Binder mutations against the cold shock-like protein CspA

The target is the cold shock-like protein CspA, and the binder is an antibody Fv made of a VH and a VL chain. Residues are numbered sequentially along each chain.

Target sequence: MATNIVGKVKWYNSTKNFGFIEQDNGGKDVFVHKSAIEAAGLHSLKERQEVIFDIEEKQGKAYAINLRVK

Starting design, the first parent sequence: VH: EVQLVESGGGLVQPGGSLRLSCAASGYTFTSYYINWVRQAPGKGLEWVGWINSDTGSTTYAADFKRRFTFSLDTSKSTAYLQMNSLRAEDTAVYYCAKRGSPTSYEDEFLDVWGQGTLVTVSS VL: DIQMTQSPSSLSASVGDRVTITCSASQDIFAFLNWYQQKPGKAPKVLIYFASRLQSGVPSRFSGSGSGTDFTLTISSLQPEDFATYYCQQTFRTPWTFGQGTKVEIK

Predicted complex (target, then binder):
């Protein structure tokens, strides 16, 4: 599990409750769900917002967990 | 022109083995996953799995994990599907297909397909 | 595994008709849904990806909609070249899975 990854929000859709984060070091986009945002004490994410997170890989997708604002 | 060409299909007896090839051209082979999809005669599409053309990392649908193996020869821009312990229900057209983007989940579709190669498992 | 169920399994239609095909996922797949067209003896061809995005070179009479578990492919005015079998496919989780297909036939 990769930890303390820095990235920027690619986009987040608050109606559909998901979005993507681009990793700063170049790599696959990371899926972010509303549940990770709520666990961080946040309401939403904005395009290009800088975040720190860990990556959990599961069933062909990289998921953001332990999300926090940089 | 991006192109994928399967070969190696044919008639094989149950319990037999066969290796399919997927020769790629017109793009940077190591940049995109190669997927394998099959279609039994008159039936729908079934995803077999993929191989990361850069790292060789593989993912298989559960039904194939024990009998099918993906591999690569990057010097020939070619992916392989080794099929072992073949059964009658493995009779199908086998396609290889290129995944659309190396980094974006928004473009996870199979954008270029080969023409397919028929595998017939019959006694 | 995520089950994809298409409806109907087949339909008959005339040139010029509006055709609607639905696809239901057994769990939330967000927008990770593609539509493919397949003609007899040919490989499938992607029409729509990420639920609603039109692939380059695909006529604008094709459109996709939906998110979550319920998705729709629409052909606004059916043309002779549109008689084919259509498959939805989810890409949210491996194994990637296809619907069973919908055959669109001439009436």
């Amino acid at each position: 599990m990769a930890t303390n990854i820095v990235g920027k929000v690619k986009w987040y859709n608050s109606t559909k409750n998901f979005g993507f984060i681009e990793q700063d070091n170049g790599g696959k986009d990371v899926f972010v769900h509303k549940s990770a945002i709520e666990a961080a004490g946040l309401h939403s994410l904005k395009e290009r917002q800088e975040v720190i997170f860990d990556i959990e890989e599961k069933q062909g997708k990289a998921y953001a967990i332990n999300l926090r604002v940089k | 022109e991006v192109q994928l060409v399967e070969s190696g299909g044919g008639l094989v007896q149950p319990g037999g083995s066969l290796r399919l090839s997927c020769a790629a051209s017109g793009y940077t082979f190591t940049s995109y996953y190669i997927n394998w999809v099959r279609q039994a005669p008159g039936k729908g599409l079934e995803w077999v799995g993929w191989i990361n053309s850069d790292t060789g990392s593989t993912t298989y649908a559960a039904d194939f994990k024990r009998r099918f193996t993906f591999s690569l020869d990057t010097s020939k821009s070619t992916a392989y599907l080794q099929m072992n312990s073949l059964r009658a229900e493995d009779t199908a057209v086998y396609y290889c297909a290129k995944r659309g983007s190396p980094t974006s989940y928004e473009d996870e579709f199979l954008d270029v397909w080969g023409q397919g190669t028929l595998v017939t498992v019959s006694s | 595994d995520i089950q994809m169920t298409q409806s109907p399994s087949s339909l008959s239609a005339s040139v010029g008709d509006r055709v609607t095909i639905t696809c239901s996922a057994s769990q939330d797949i967000f927008a990770f849904l593609n539509w493919y067209q397949q003609k007899p003896g040919k490989a499938p061809k992607v029409l729509i990806y990420f639920a609603s995005r039109l692939q380059s070179g695909v006529p604008s009479r094709f459109s996709g909609s939906g998110s979550g578990t319920d998705f729709t492919l629409t052909i606004s005015s059916l043309q002779p070249e549109d008689f084919a079998t259509y498959y939805c496919q989810q890409t949210f989780r491996t194994p990637w899975t296809f619907g069973q297909g919908t055959k669109v036939e001439i009436k």

All structures and binding outcomes described here are computed by a structure prediction model; none has been measured.

1. Say what the VL mutation F50H, in CDR-L2, does to the interaction with the target.
Result: It is predicted to loosen the interaction severely, so the parent sequence stays as it is. In the parent, Phe50 packs against target Trp11, Phe18 and Phe20. The model doesn't place His50 reliably, so its contacts can't be read. A likely reason is that histidine, smaller and more polar, suits this aromatic patch less well than phenylalanine.

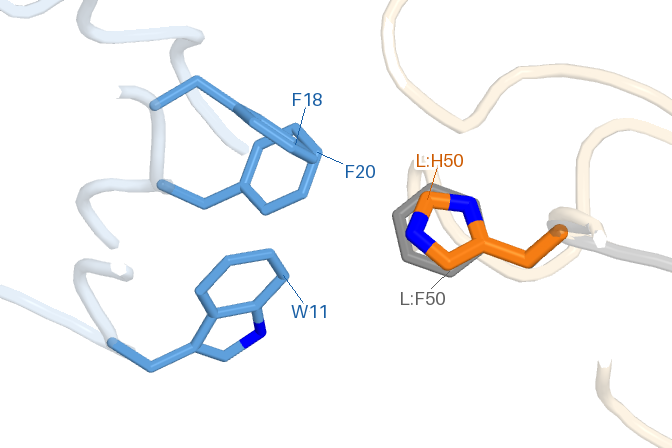
Close-up of VL F50H laid onto the earlier design's pose, with the old side chain in gray, the new one in orange and target residues Trp11, Phe18 and Phe20 in blue. Dashes in these pictures mark polar contacts in a single prediction; the text follows the consensus of the predictions, so the two can differ.

2. Would the double mutation Y33P (VH, CDR-H1)/F92Y (VL, CDR-L3) help or hurt the interaction with the target?
Result: Hurt, and by a large margin in the prediction; the parent sequence is kept. VH Tyr33 has only a marginal contact with target Lys28. VL Phe92 does more: it packs on target Phe31 and Tyr63, and its backbone hydrogen-bonds to Lys61. Neither new residue is positioned with confidence. Because the two changes come together, the loss can't be assigned to either.

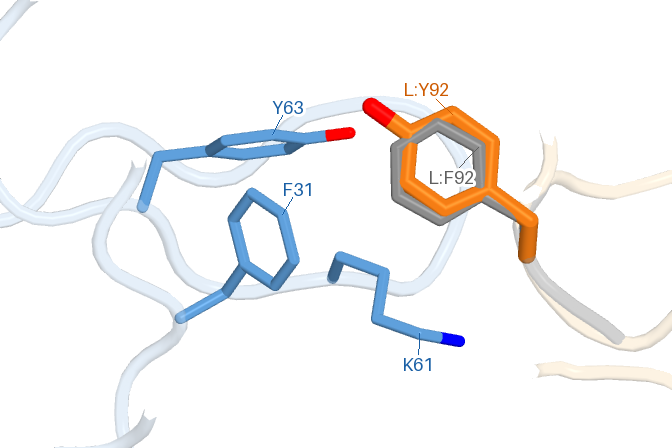
Close-up of VL F92Y laid onto the earlier design's pose, with target residues Phe31, Lys61 and Tyr63.

3. Would swapping the parent sequence for the F30Y/F32Y variant, both mutations in CDR-L1 of VL, improve our hit against the target?
Result: No, the model expects a large setback, and the parent sequence stays. Phe30 packs on target Phe18, Phe31 and His33, while Phe32 packs on Phe20, Phe31 and Lys61. The tyrosines have no dependable modelled position. Each adds a polar hydroxyl to a side chain in a largely aromatic setting, which may be the problem, though the pair doesn't show which one matters more.

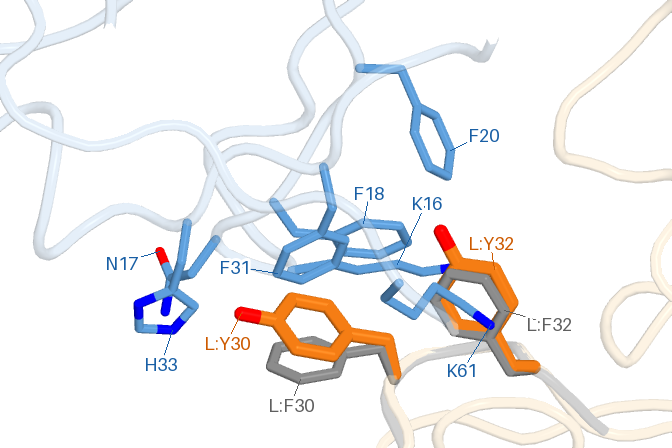
Close-up of VL F30Y/F32Y laid onto the earlier design's pose, with target residues including Phe18, Phe20, Phe31, His33 and Lys61.

4. State whether the VH mutation Y105L, in CDR-H3, is favourable or unfavourable for binding.
Result: Neither; it looks neutral in the prediction, and the parent sequence is retained. The Tyr105 side chain hydrogen-bonds to the backbone of target Ala62 and packs on Phe20, Asp29 and Lys61. Leu105 loses that hydrogen bond but keeps the packing, extends it to Val30 and Phe31, and gains a backbone hydrogen bond to Asp29. VL Phe92 loses its backbone hydrogen bond to Lys61. These gains and losses may roughly cancel.

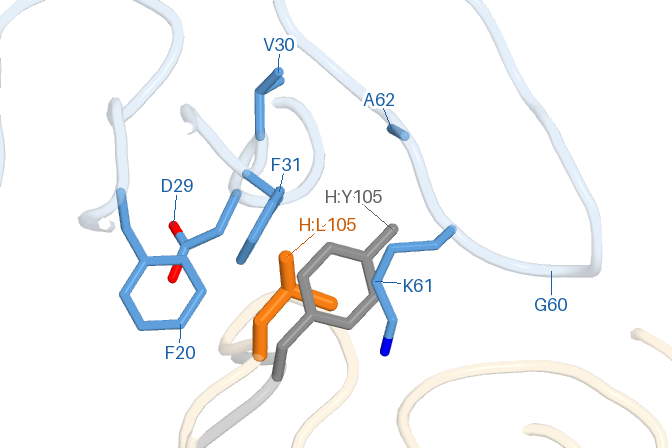
Close-up of VH Y105L, with target residues including Phe20, Asp29, Val30, Phe31, Lys61 and Ala62.

5. Say what the VL mutation R93L, in CDR-L3, does to the interaction with the target.
Result: It is predicted to tighten the interaction, a plain improvement, and R93L is carried forward in the new parent sequence. Arg93 hydrogen-bonds to target Gln59 and packs on it; Leu93 keeps only the packing. Nearby, Phe92 now packs on Lys61, and the Thr94 backbone gains a hydrogen bond to Gln59. Removing a positive charge from a loop that meets a target lysine may also help.

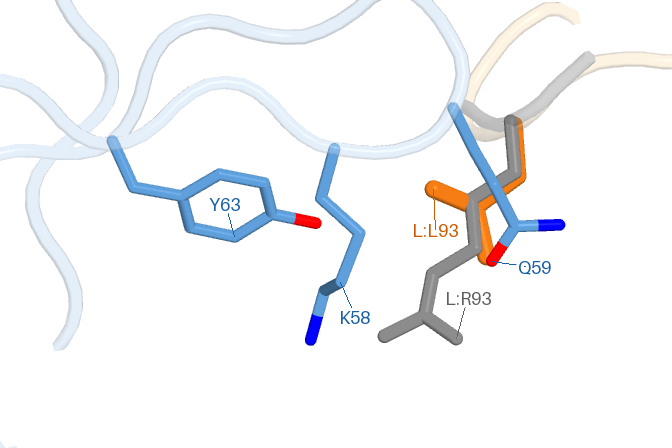
Close-up of VL R93L, with target residues Lys58, Gln59 and Tyr63.

6. Would the VH mutation Y105F, in CDR-H3, help or hurt the interaction with the target?
Result: Hurt, with a large predicted loss; the parent sequence doesn't change. Phe105 keeps the packing on target Phe20, Lys28, Asp29 and Lys61 and adds Ala62, but loses the side-chain hydrogen bond to the Ala62 backbone. VH Ser104 gains a hydrogen bond to Lys10. The lost bond alone is a poor explanation, since Y105L loses it too and looks neutral. Phe105 does lack the backbone bond to Asp29 that Leu105 makes, which may contribute.

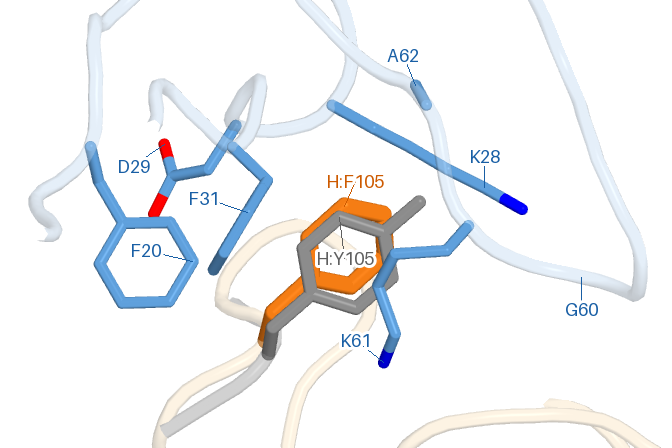
Close-up of VH Y105F, with target residues including Phe20, Lys28, Asp29, Lys61 and Ala62.

7. Would swapping the parent sequence for the F92V variant, a VL mutation in CDR-L3, improve our hit against the target?
Result: No, a large setback is predicted, and Phe92 stays in the parent sequence. Phe92 packs on target Phe31 and Lys61 and hydrogen-bonds to Lys61 through its backbone. Val92 has only slight contact with Gln59, Lys61 and Tyr63, and the hydrogen bond is gone. Valine is probably too small to fill the space of the aromatic ring.

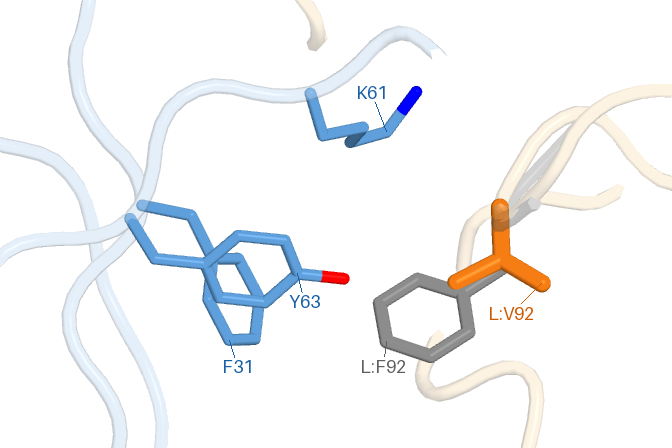
Close-up of VL F92V, with target residues Phe31, Lys61 and Tyr63.

8. State whether the VL mutation A31G, in CDR-L1, is favourable or unfavourable for binding.
Result: Unfavourable; the variant is predicted to be worse, and the parent sequence stands. Ala31 touches target Phe18 only lightly, and Gly31 has no lasting contact with the target. VL Ser67, a framework residue, also loses its packing on Lys16. Glycine has no side chain to offer Phe18, and its flexibility may unsettle the loop.

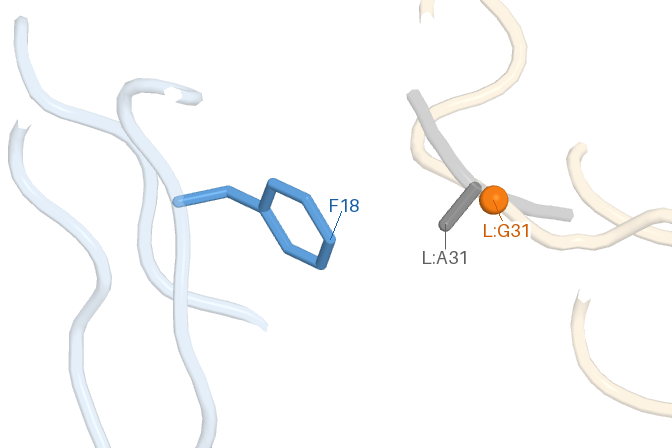
Close-up of VL A31G, with target residue Phe18.

9. Say what the double mutation S104D (VH, CDR-H3)/F92Y (VL, CDR-L3) does to the interaction with the target.
Result: It is predicted to loosen the interaction severely, so neither change is kept. Asp104 forms a salt bridge with target Lys10 but also lies close to Asp29, which carries the same charge. Tyr92 keeps the backbone hydrogen bond to Lys61 and gains one to Tyr63, yet no longer packs on Phe31. VH Thr103 gains packing on Lys28. Like-charge repulsion and the lost aromatic contact are both plausible causes, and this trial can't separate them.

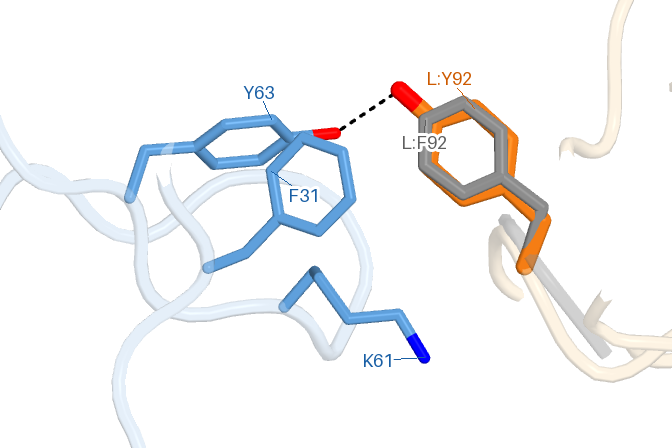
Close-up of VL F92Y, with target residues Phe31, Lys61 and Tyr63.

10. Would the VL mutation L93V, in CDR-L3, help or hurt the interaction with the target?
Result: Neither, really; the prediction is about level, and Leu93 remains in the parent sequence. Both residues pack on target Gln59, although the Thr94 backbone loses a hydrogen bond to Gln59. The two side chains are both uncharged and nonpolar, which may be why the position tolerates either.

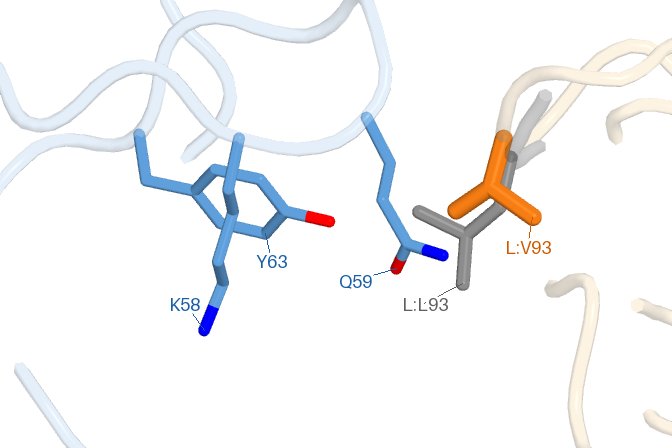
Close-up of VL L93V, with target residues Lys58, Gln59 and Tyr63.

11. Would swapping the parent sequence for the F30M variant, a VL mutation in CDR-L1, improve our hit against the target?
Result: No, it is predicted to be a large setback, and the parent sequence stays. Met30 still packs on target Phe18, Phe31 and His33, just as Phe30 does. The only listed loss is VL Ser67 packing on Lys16, which seems too little to explain the drop. Losing the aromatic ring beside aromatic target residues may matter more.

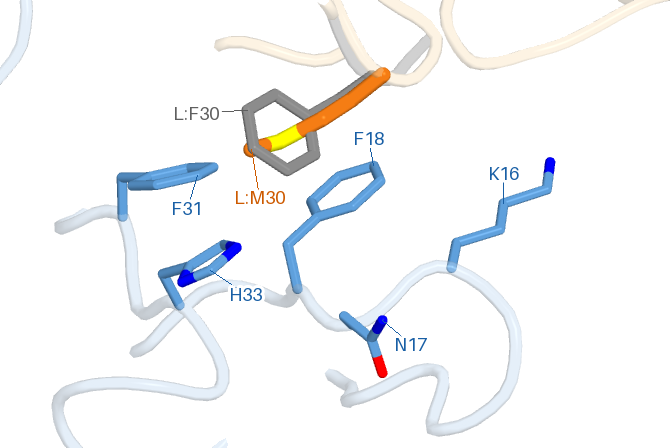
Close-up of VL F30M, with target residues including Phe18, Phe31 and His33.

12. State whether the double mutation P102K/T103N, both in CDR-H3 of VH, is favourable or unfavourable for binding.
Result: Favourable; the prediction is plainly better, and both mutations enter the new parent sequence. Asn103 keeps the backbone-to-backbone hydrogen bond with target Asp29. Its side chain adds a hydrogen bond to the Gly27 backbone and packs on Gly27 and Lys28. Lys102 shows no stable contact. The new contacts all belong to Asn103, but the two changes were not tested apart, so the credit remains shared.

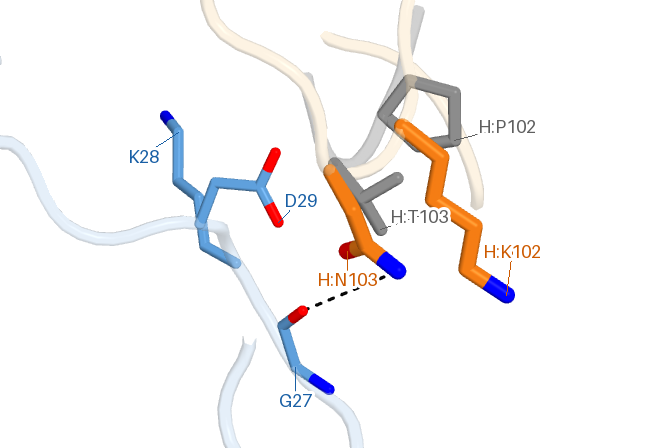
Close-up of VH P102K/T103N, with target residues Gly27, Lys28 and Asp29.

13. Say what the double mutation E108G (VH, CDR-H3)/F92L (VL, CDR-L3) does to the interaction with the target.
Result: It is predicted to loosen the interaction severely, and the parent sequence is unchanged. Glu108 forms a salt bridge with target Lys61, which glycine cannot make. Phe92 packs on Phe31 and Lys61 and hydrogen-bonds to Lys61 through its backbone. The modelled positions of both replacements are too uncertain to interpret, and the share of each in the loss is unknown.

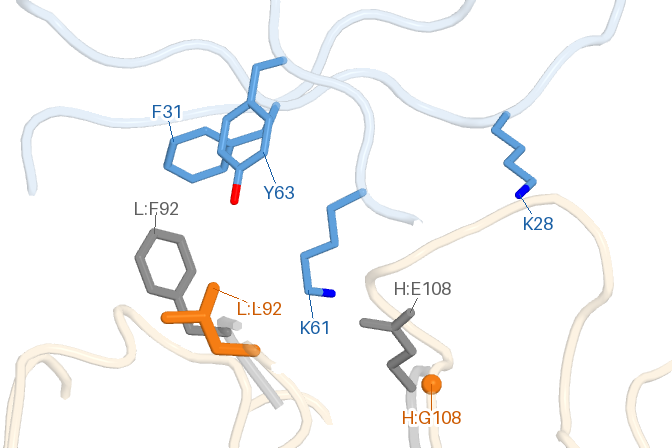
Close-up of VH E108G and VL F92L, with target residues Lys28, Phe31, Lys61 and Tyr63.

14. Would the VH mutation Y105A, in CDR-H3, help or hurt the interaction with the target?
Result: Neither, really; the predicted change is negligible, and Tyr105 is retained. Ala105 keeps packing on target Phe20 but gives up Lys28, Asp29 and Lys61, along with the side-chain hydrogen bond to the Ala62 backbone. VL Phe92 also loses its backbone hydrogen bond to Lys61. Ala105 gains a backbone hydrogen bond to Asp29, as Leu105 does, which may offset part of the loss.

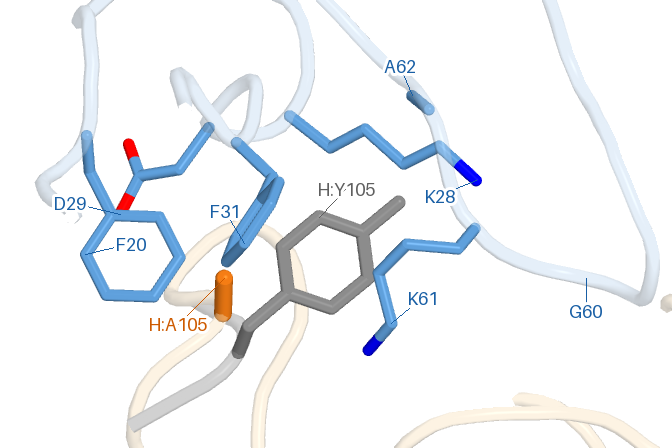
Close-up of VH Y105A, with target residues including Phe20, Lys28, Asp29, Lys61 and Ala62.

15. Would swapping the parent sequence for the A31L variant, a VL mutation in CDR-L1, improve our hit against the target?
Result: Yes, a plain improvement is predicted, and A31L joins the parent sequence. Where Ala31 has only slight contact with target Phe18, Leu31 packs on both Phe18 and Lys16. Neighbouring Phe32 also gains packing on Phe18. The larger nonpolar side chain probably covers more of this surface.

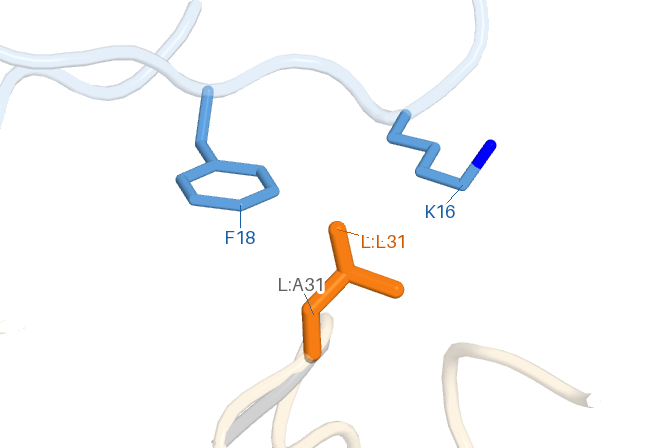
Close-up of VL A31L, with target residues Lys16 and Phe18.

16. State whether the double mutation F32G (CDR-L1)/L93N (CDR-L3), both in VL, is favourable or unfavourable for binding.
Result: Unfavourable, with a large predicted loss; the parent sequence stays. Phe32 packs on target Phe18, Phe20, Phe31 and Lys61, and Gly32 keeps no stable contact. Asn93 still packs on Gln59 and adds a hydrogen bond to it. Elsewhere, VH Trp50 loses its packing on Gly60, and the backbones of VL Thr91 and Thr94 lose hydrogen bonds to Lys61 and Gln59. The missing ring at position 32 is a likely cause, but the pairing leaves this unproven.

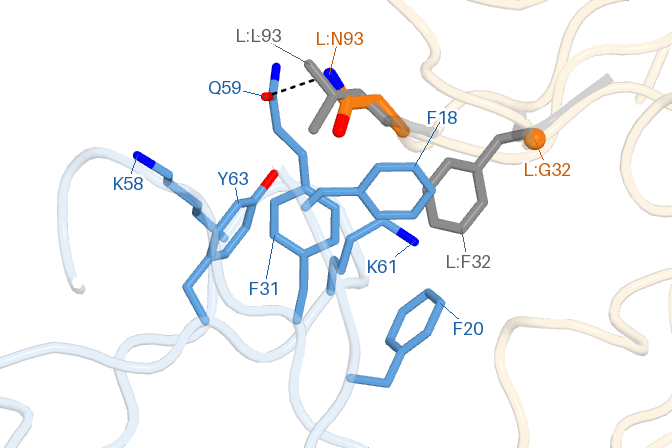
Close-up of VL F32G/L93N, with target residues including Phe18, Phe20, Phe31, Gln59 and Lys61.

17. Say what the double mutation E106Q (VH, CDR-H3)/F30W (VL, CDR-L1) does to the interaction with the target.
Result: It is predicted to loosen the interaction severely, and neither mutation is adopted. Glu106 forms a salt bridge with target Lys10, hydrogen-bonds to Trp11, and packs on Trp11 and Phe20, despite lying near the like-charged Asp29. Gln106 holds no stable contact; being neutral, it cannot replace the salt bridge. Trp30 keeps the packing on Phe18, Phe31 and His33. VH Trp50, VL Phe32 and VL Phe50 each lose a packing contact. The effects of the two mutations are not separated here.

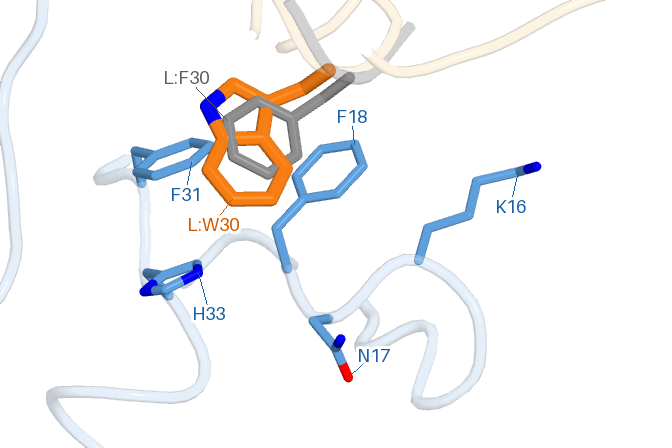
Close-up of VL F30W, with target residues including Phe18, Phe31 and His33.

18. Would the VL mutation F30W, in CDR-L1, help or hurt the interaction with the target?
Result: Hurt, and the predicted loss is large even with VH Glu106 intact; the parent sequence stays. Trp30 packs on the same target residues as Phe30: Phe18, Phe31 and His33. Around it, VH Trp50 loses Gly60, VL Phe32 loses Phe18 and VL Ser67 loses Lys16. Tryptophan's extra bulk may disturb the surrounding fit.

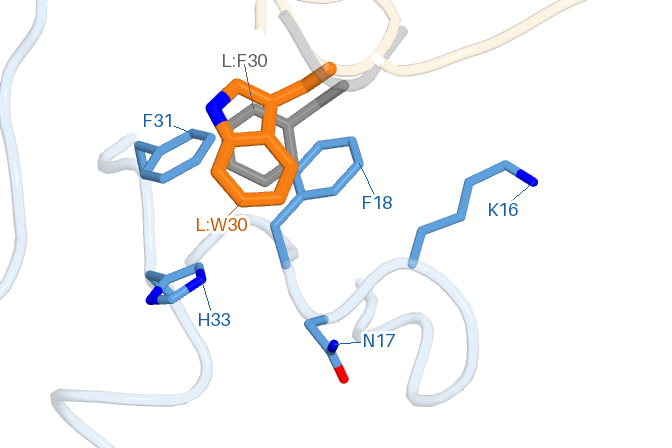
Close-up of VL F30W, with target residues including Phe18, Phe31 and His33.

The best design overall is the parent sequence reached with A31L. It carries P102K/T103N in VH and A31L/R93L in VL, and is predicted to be far better than the starting design.

Best design: VH: EVQLVESGGGLVQPGGSLRLSCAASGYTFTSYYINWVRQAPGKGLEWVGWINSDTGSTTYAADFKRRFTFSLDTSKSTAYLQMNSLRAEDTAVYYCAKRGSKNSYEDEFLDVWGQGTLVTVSS VL: DIQMTQSPSSLSASVGDRVTITCSASQDIFLFLNWYQQKPGKAPKVLIYFASRLQSGVPSRFSGSGSGTDFTLTISSLQPEDFATYYCQQTFLTPWTFGQGTKVEIK

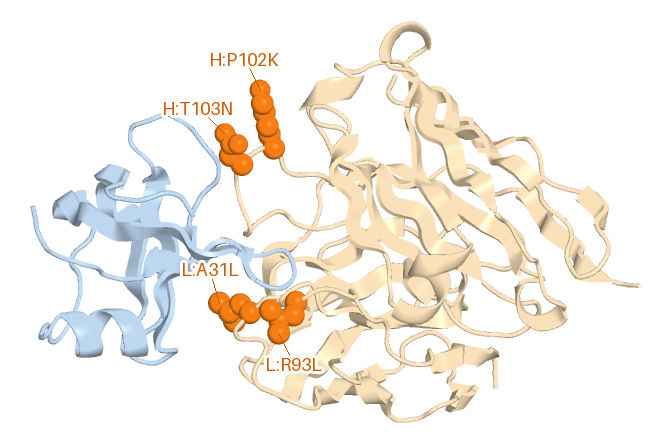
The whole final complex, with the target in pale blue, the binder in pale orange, and the side chains that differ from the start as orange spheres.

What this target wants from a binder

The predictions favor an aromatic VL surface against the target's Trp11, Phe18, Phe20 and Phe31. Keep phenylalanine at VL 30: methionine and tryptophan each fare far worse alone, even though they touch the same residues. Keep it at VL 50 and 92 too, where histidine and valine respectively do badly. Phenylalanine also looks right at VL 32, but its replacements were tested only in pairs.

At VL 31, a larger nonpolar side chain is favored: leucine beats alanine, and glycine is worse. At VL 93, leucine is preferred to arginine, and valine does about as well as leucine.

In CDR-H3, asparagine at VH 103 looks useful beside Gly27 and Lys28, though it was tested only with Lys102. Glu106 and Glu108 pair with target Lys10 and Lys61; keeping these acids is sensible, but neither was tested alone. VH 105 is less predictable: tyrosine, leucine and alanine come out about level, while phenylalanine is far worse.

The main things to avoid are shrinking or replacing the VL aromatics, and judging a mutation by its direct contacts alone.